Antibody replacements against a YolD-like protein

The target is a YolD-like family protein from Geomicrobium: MIKRDWSTIVNTINISQGLNNLVSITYYNEGKQTAIGKITNIDNSDQKLTLKHKHDFWVLQFQNIIDASVIAS

The starting Fv has heavy (HC) and light (LC) chains, each numbered sequentially: VH: EVQLVESGGGLVQPGGSLRLSCAASGFTFSDYYMHWVRQAPGKGLEWVASIDPDDGSTSYADSVKGRFTISADTSKNTAYLQMNSLRAEDTAVYYCARNVDYDDEFDVKDKHGGMGYWGQGTLVTVSS VL: DIQMTQSPSSLSASVGDRVTITCRASQSIYFILAWYQQKPGKAPKLLIYSASTLQSGVPSRFSGSRSGTDFTLTISSLQPEDFATYYCQQYASNTLTFGQGTKVEIK

Modelled complex:
């Protein structure tokens, strides 16, 4: 069982927008998946965010996010 | 059928102690976070404490830290609230509550979430 | 701490009315909010979690929405059993907080 802590996810998203750093987001989409990138957009009306890394991007629904962390050394 | 039954409320003097129990049935007790929420007469809802019975992790409202202890006994399917150093402002109906059902397919357990099931409440009166 | 401010504190309405109740968070909580109904002498009952997800067994006349830090509970056609007090509650932080409540009374 994966434990989801919304306080950690919310804090990570808020910090990463301010610092514009890489984040790792674990989400569900036909199974558990992970994407790494910078948060380039938060759409409050559609409850989703956009993650971008190099030539790739992901559009993720907030409700499908399981975990989030800042990429650190 | 999910059922939560609180007990242990009563009249106690300021500075006294009381232990509340929440007997749970109809679900796997260790799979869900349990909460205590109180309501003073004529007032709104106030969160008190939460526990994950699986790993024993807890959290508390600032108003009760150091005085109240939440615990769980998985062999008895029961959560407890030990209340020490009681004050008049602790007078309230105390509810226990369990988080909403989660999706079994993906095995995701929210630490805090919507409190989907509630007991009937037990009254604690702290008065001289 | 995240403060949740509900408005109005009370309202009067007739059966069949569309009722809206709002709740404002003091900071961004995204969609991490629940709505509860409580009748006198009874335990609260969860209506909505995740801002807009209806709890099992809750009638479809209840709905939730979000715009930024403003959250709205809507009852599309008020029924006699809907006269109650309604609370919002955030769970986006380690300290959970409820709004002060909105009492819906019969006009």
């Amino acid at each position: 069982m994966i434990k989801r802590d919304w306080s950690t996810i919310v804090n990570t998203i808020n910090i990463s927008q301010g610092l514009n750093n890489l984040v790792s987001i674990t989400y569900y989409n036909e199974g558990k998946q992970t994407a790494i990138g910078k948060i380039t957009n938060i759409d409050n009306s559609d409850q989703k965010l956009t993650l971008k890394h190099k030539h790739d991007f992901w559009v993720l629904q907030f409700q499908n996010i399981i975990d989030a962390s800042v990429i650190a050394s | 059928e999910v059922q939560l039954v609180e007990s242990g409320g009563g009249l106690v003097q300021p500075g006294g102690s009381l232990r509340l129990s929440c007997a749970a049935s109809g679900f796997t007790f260790s799979d869900y976070y349990m909460h205590w929420v109180r309501q003073a007469p004529g007032k709104g809802l106030e969160w008190v404490a939460s526990i994950d019975p699986d790993d024993g992790s807890t959290s508390y409202a600032d108003s009760v830290k150091g005085r109240f202890t939440i615990s769980a006994d998985t062999s008895k399917n029961t959560a407890y609230l030990q209340m020490n150093s009681l004050r008049a402002e602790d007078t309230a109906v105390y509810y226990c509550a369990r988080n909403v059902d989660y999706d079994d397919e993906f095995d995701v357990k929210d630490k805090h979430g919507g409190m989907g099931y509630w007991g009937q409440g037990t009254l604690v009166t702290v008065s001289s | 701490d995240i403060q949740m401010t509900q408005s109005p504190s009370s309202l009067s309405a007739s059966v069949g009315d569309r009722v809206t109740i709002t709740c404002r968070a003091s900071q961004s909580i995204y969609f991490i909010l629940a709505w509860y109904q409580q009748k006198p002498g009874k335990a609260p009952k969860l209506l909505i979690y995740s801002a807009s997800t209806l709890q099992s067994g809750v009638p479809s006349r209840f709905s939730g929405s979000r715009s930024g830090t403003d959250f709205t509970l809507t009852i599309s056609s008020l029924q006699p059993e809907d006269f109650a007090t309604y609370y919002c509650q955030q769970y986006a932080s380690n300290t959970l907080t409820f709004g002060q409540g909105t009492k819906v009374e019969i006009k």

All structures and binding outcomes here are computed predictions, untested by experiment.

1. The first mutant is LC Y30K, replacing a tyrosine that rests on target Val10 and Phe62 and hydrogen-bonds to Asn14. What follows for predicted binding is impairment, so the starting design remains the reference, the best so far. No reliable pose emerges; lysine probably cannot supply the ring's broad packing surface.

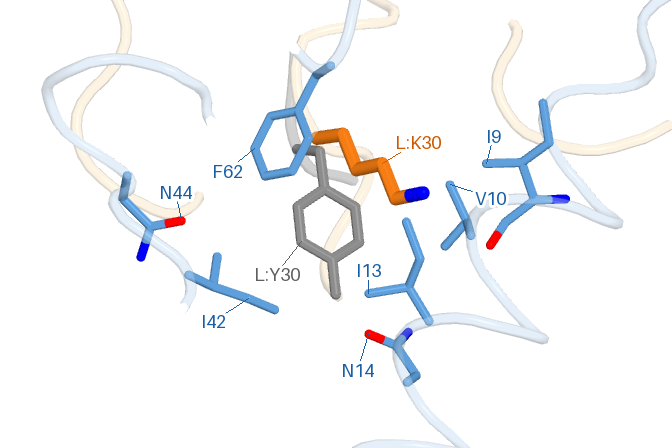
LC Y30K overlaid on the reference pose, old side chain gray and new orange, with target residues including Val10, Asn14 and Phe62 in blue. Only one of the repeated predictions is pictured each time, with dashes for its possible hydrogen bonds; the discussion ignores those that don't recur across predictions.

2. In HC V108N + HC K109A + LC A92S, the original valine contacts target Arg4 and Ile66, the lysine lies against Met1 and pairs backbones with Ile2 and Arg4, and the alanine grazes Trp6 and Ser7. Predicted affinity is reduced. The pose is uncertain, and lost packing is plausible but cannot be traced to one replacement.

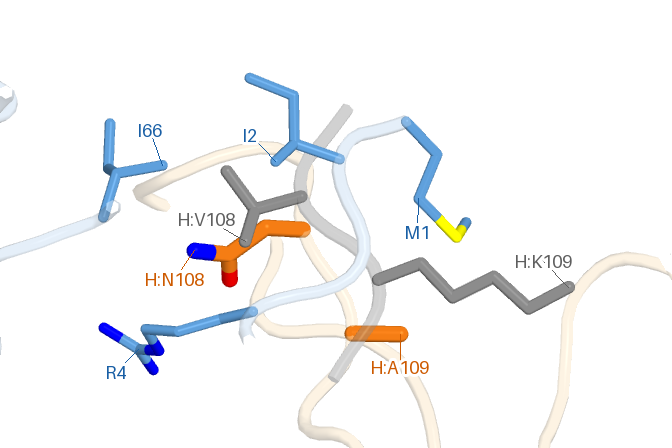
HC V108N + HC K109A beside target Met1, Ile2, Arg4 and Ile66.

3. HC D31F + HC E105R replaces residues that only brush target Met1 and Tyr28, respectively. With both in place, modelled binding is stronger, and this becomes the reference. The phenylalanine packs against target Met1, while the arginine skims Tyr28 and Asn64. LC Arg66 gains a hydrogen bond to target Asn44, and HC Asp54 loses its salt bridge to target Lys3. Either replacement could be responsible.

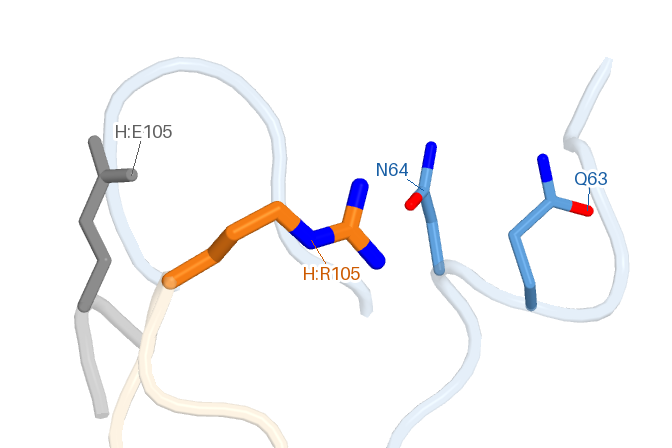
HC E105R in the new pose, near target Gln63 and Asn64.

4. LC Y30K is tried again, with the tyrosine now covering target Val10, Ile13, Asn14 and Phe62 and still hydrogen-bonding to Asn14. The predicted result is a large impairment, with no dependable pose. A flexible, charged chain seems ill suited to this mostly nonpolar patch.

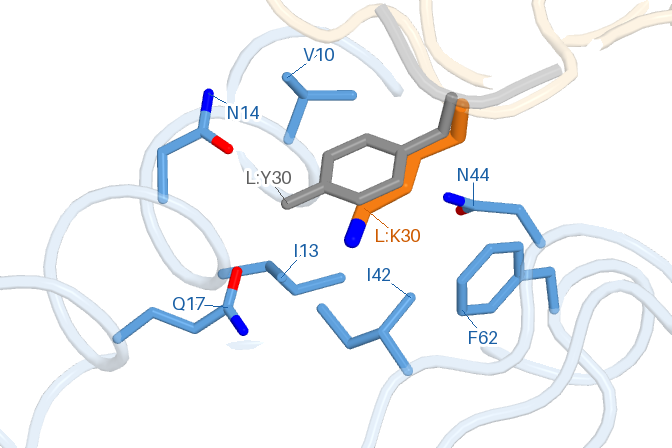
LC Y30K overlaid near target Val10, Ile13, Asn14 and Phe62.

5. LC S28T adds a methyl group to a serine lightly touching target Val10 and Asn14. Computed affinity is essentially unchanged, and the reference keeps serine. Threonine makes the same glancing contacts, suggesting that the methyl finds little to do.

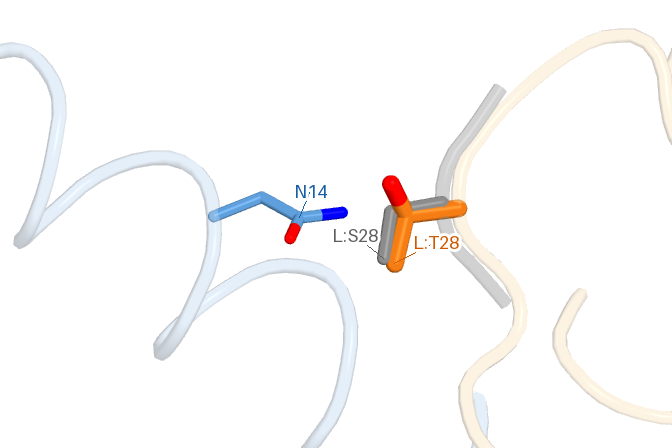
LC S28T beside target Asn14.

6. In HC V100K + HC D107I + LC T95S, only the aspartate has steady target contacts, lying against Met1 and pairing backbones with Ile2. Predicted binding is stronger than for the reference, and all three are carried forward. Isoleucine keeps the packing without the backbone bond; the others still make no steady contact. A nonpolar side chain may suit methionine better, but its contribution is not isolated.

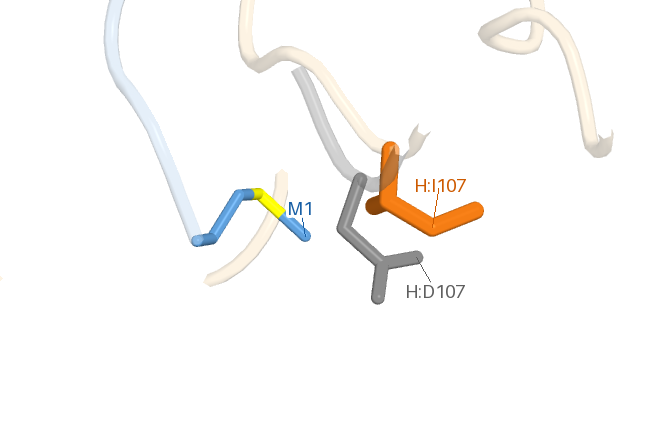
HC D107I beside target Met1.

7. HC G114P changes a CDR-H3 glycine with no lasting target contact. What follows for modelled binding is enhancement, and the proline is kept. It makes no steady contact either, but HC His112, LC Phe31 and LC Ser50 gain packing against target Ser7, Ile42 and Gln63, respectively. Proline restricts backbone motion and may hold the loop in a favorable shape.

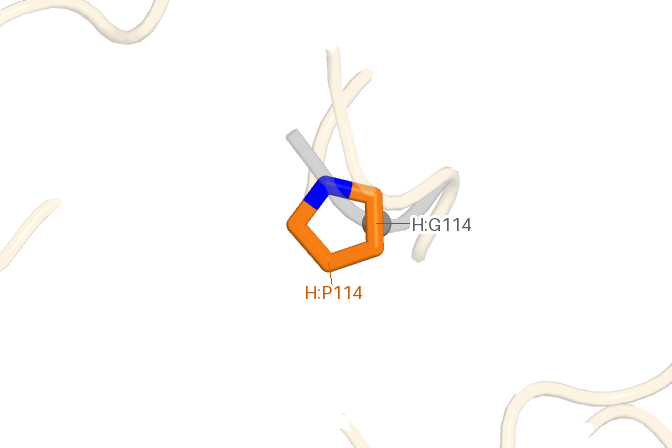
HC G114P, with no target residue close enough to draw.

8. HC Y33F + LC I32L alters a tyrosine grazing target Lys3 and an isoleucine seated against target Trp6 and Phe62. Expected affinity is sharply reduced. The phenylalanine has no steady contact, and leucine keeps only Trp6. Salt bridges from HC Asp55 to target Lys3 and from HC Lys111 to target Asp5 disappear. Leucine's different branching may fit poorly, though either replacement could contribute.

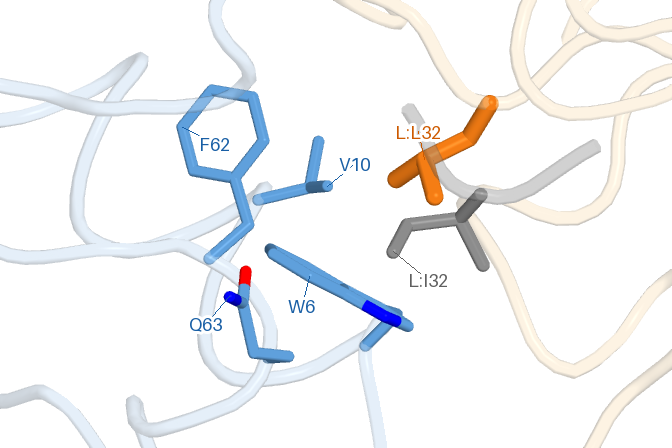
LC I32L among target Trp6, Val10, Phe62 and Gln63.

9. HC I107G + HC D110F + HC K111T replaces an isoleucine on target Met1, an aspartate salt-bridged to Arg4, and a lysine that bridges to Asp5 and pairs backbones with Arg4. With these in place, predicted binding is far weaker. No trustworthy pose results; removing complementary charges is a likely contributor.

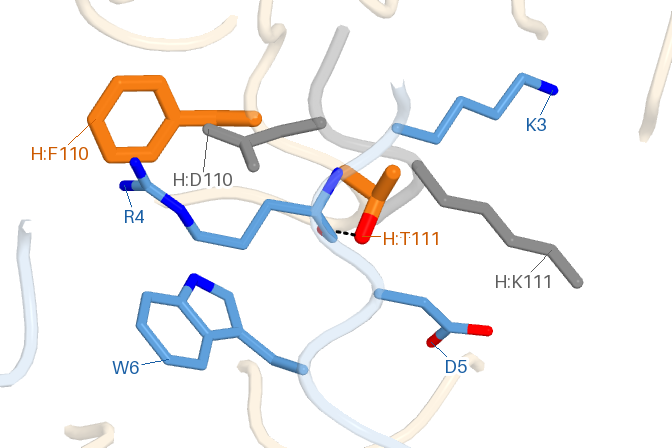
HC D110F + HC K111T near target Lys3, Arg4, Asp5 and Trp6.

10. LC N94S shortens an asparagine that hydrogen-bonds to target Ser7. The computed consequence is severe impairment. Serine barely reaches that partner, and the salt bridges of HC Asp55 and HC Lys111 are lost, although that of HC Asp54 returns. The longer amide probably provides the reach this hydrogen bond needs.

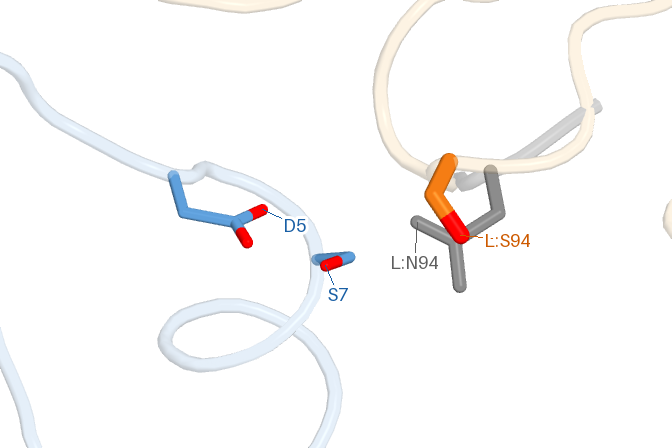
LC N94S near target Asp5 and Ser7.

11. HC Y102E + LC S52Q replaces a tyrosine resting on target Met1 and a serine hydrogen-bonded to target Gln47. Predicted affinity is greatly reduced. The pose shifts, leaving glutamate grazing target Gln63 and glutamine bonded to target Ser45. Lost aromatic packing, the longer polar side chain, or both may displace the antibody.

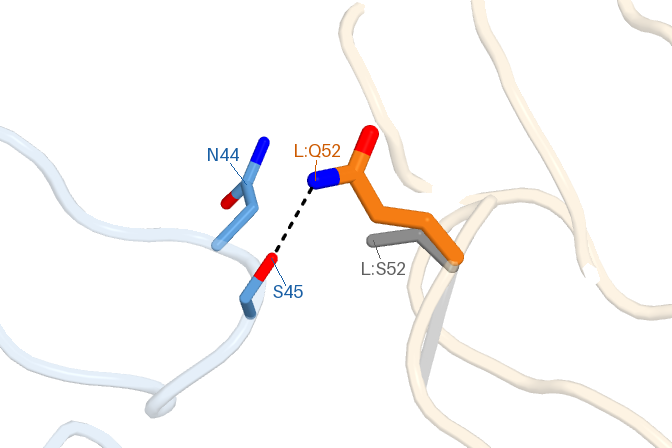
LC S52Q in the new pose, near target Asn44 and Ser45.

12. In HC Y33R + LC Y30F, the HC tyrosine brushes target Lys3. The LC tyrosine covers target Val10, Ile13, Asn14, Ile42 and Phe62 and hydrogen-bonds to Asn14 and Gln17. Modelled binding is much weaker than for the reference. Arginine finds no steady partner, and phenylalanine retains only packing with Ile13 and Phe62. The missing hydroxyl may matter, as may a positive charge near target Lys3.

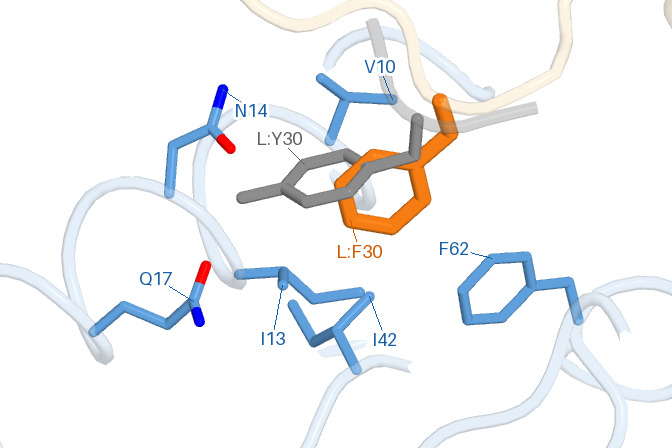
LC Y30F near target Ile13, Asn14, Gln17 and Phe62.

13. HC Y33F + HC I107E + LC S50D changes the tyrosine skimming target Lys3, the isoleucine on Met1, and a serine hydrogen-bonded to Gln47 and Gln63. What follows is a predicted impairment. Phenylalanine now packs against target Lys3, glutamate trades Met1 packing for a backbone bond to Ile2, and aspartate has no steady contact. The losses at the two new acidic residues may outweigh the gains.

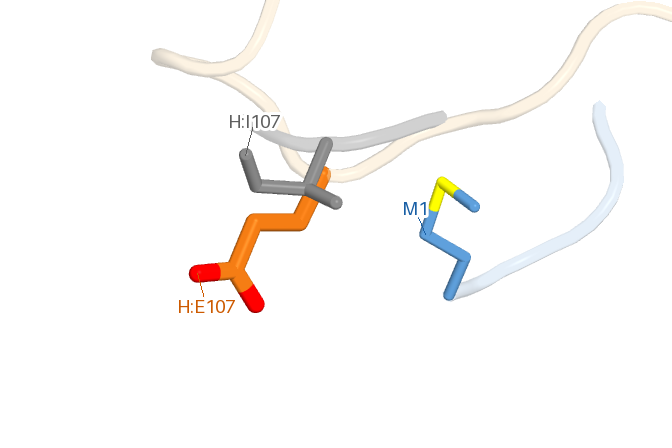
HC I107E beside target Met1.

14. HC R105L replaces the arginine lightly touching target Tyr28 and Asn64. Computed affinity is greatly reduced. Leucine has no steady contact, HC His112 leaves target Ser7, and LC Phe31 moves from target Ile42 and Asn44 to Trp6. The arginine's faint contacts do not explain so large an effect.

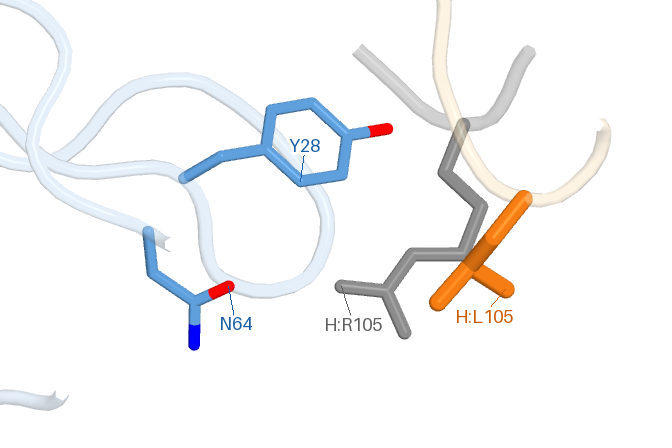
HC R105L near target Tyr28 and Asn64.

15. HC S57M + LC Y30N replaces a serine grazing target Lys3 and the tyrosine spanning target Val10, Ile13, Ile42 and Phe62. With both in place, expected binding is far weaker, and the pose is unresolved. Asparagine is probably too small and polar to cover this patch, though methionine's effect is not separated.

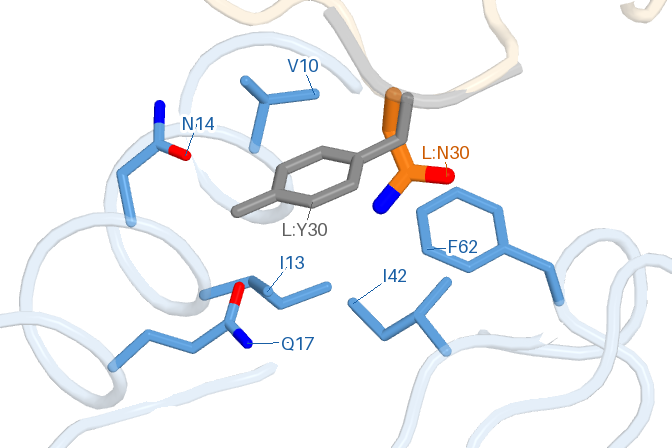
LC Y30N overlaid near target Val10, Ile13, Ile42 and Phe62.

16. HC F31D restores the starting aspartate where phenylalanine lies against target Met1. The predicted result is enhancement, and this becomes the reference. Aspartate also packs against Met1, and HC Asp54 regains its salt bridge to target Lys3. Negative charge may suit this region, which suggests that HC E105R drove the gain in mutant 3.

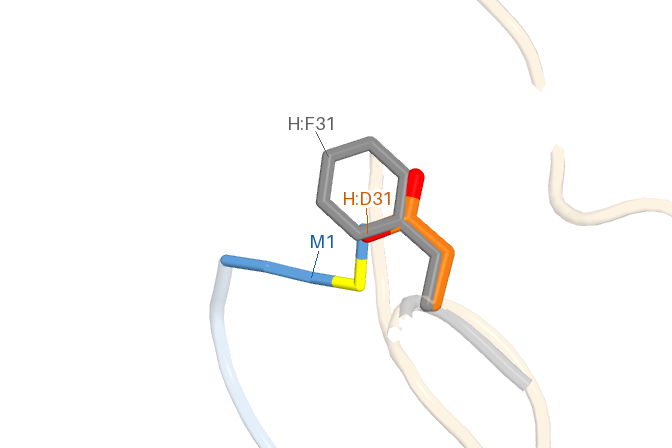
HC F31D beside target Met1.

17. HC I107Y + HC D110P + HC K111T replaces the isoleucine on target Met1 and the salt-bridge partners of target Arg4 and Asp5. Modelled affinity is sharply reduced, and no reliable pose is found. Neither charge pair can form, and proline may also distort the loop, but these effects cannot be separated.

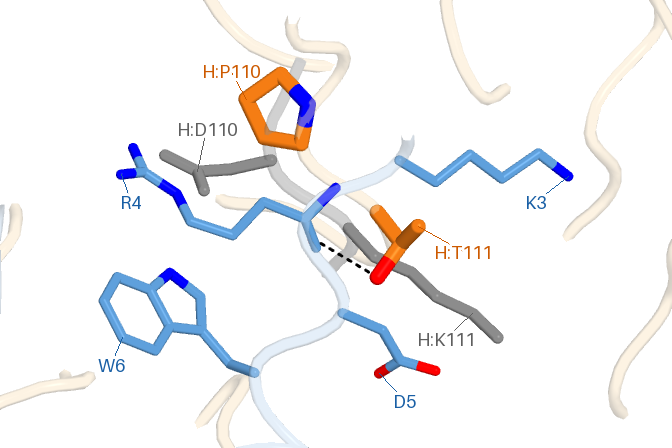
HC D110P + HC K111T near target Lys3, Arg4, Asp5 and Trp6.

18. LC I32K replaces the isoleucine against target Trp6 and Phe62. With lysine in place, predicted binding is far weaker than for the reference. The pose is uncertain; burying a charge against these aromatic rings is probably costly.

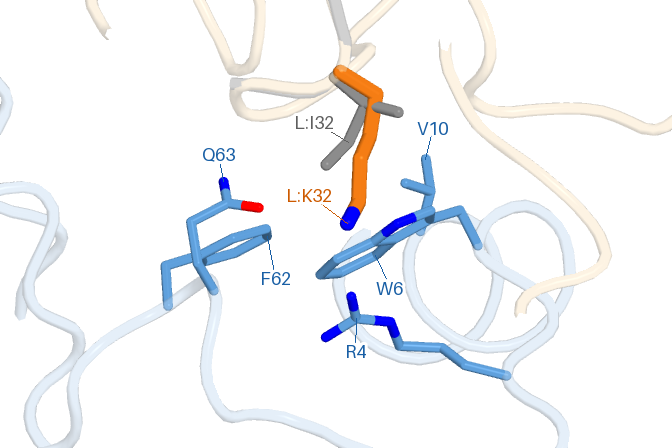
LC I32K overlaid near target Arg4, Trp6 and Phe62.

The best design is mutant 16, predicted to bind far better than the start. It carries HC V100K + HC E105R + HC D107I + HC G114P + LC T95S: VH: EVQLVESGGGLVQPGGSLRLSCAASGFTFSDYYMHWVRQAPGKGLEWVASIDPDDGSTSYADSVKGRFTISADTSKNTAYLQMNSLRAEDTAVYYCARNKDYDDRFIVKDKHGPMGYWGQGTLVTVSS VL: DIQMTQSPSSLSASVGDRVTITCRASQSIYFILAWYQQKPGKAPKLLIYSASTLQSGVPSRFSGSRSGTDFTLTISSLQPEDFATYYCQQYASNSLTFGQGTKVEIK

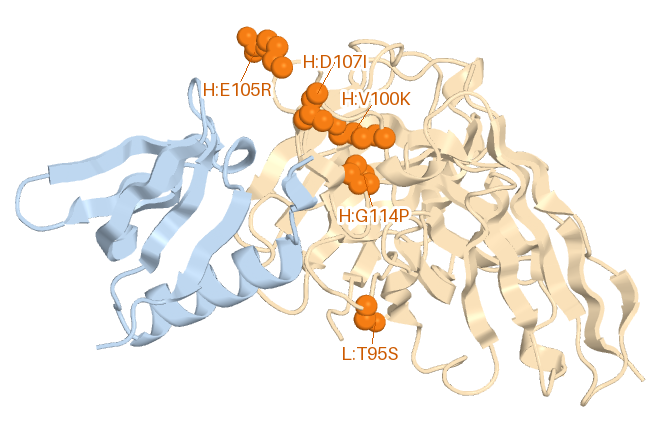
The final complex, target pale blue and binder pale orange, with side chains that differ from the start as orange spheres.

The predictions favor a CDR-H3 that runs along the target's N-terminus, pairing backbones through HC Lys109 and Lys111. They also favor matched charges: HC Asp52, Asp54 and Asp55 around target Lys3, HC Asp110 opposite target Arg4, and HC Lys111 opposite target Asp5. HC Tyr102 and Ile107 give target Met1 a nonpolar surface, as HC Phe106 does for target Tyr28 and Ile66. Single replacements support aspartate at HC 31, arginine at HC 105 and proline at HC 114.

On the light chain, the predictions favor tyrosine at LC 30 for both packing and hydrogen bonding, an aromatic ring at LC 31, and isoleucine at LC 32, all meeting target Phe62. LC Asn94 reaches target Ser7, while the small LC Ser50 and Ser52 bond to the target's Gln47 and Gln63 region. The predictions disfavor lysine at LC 30 or 32, serine at LC 94, leucine at HC 105, and combinations that remove the charges at HC 110 and 111.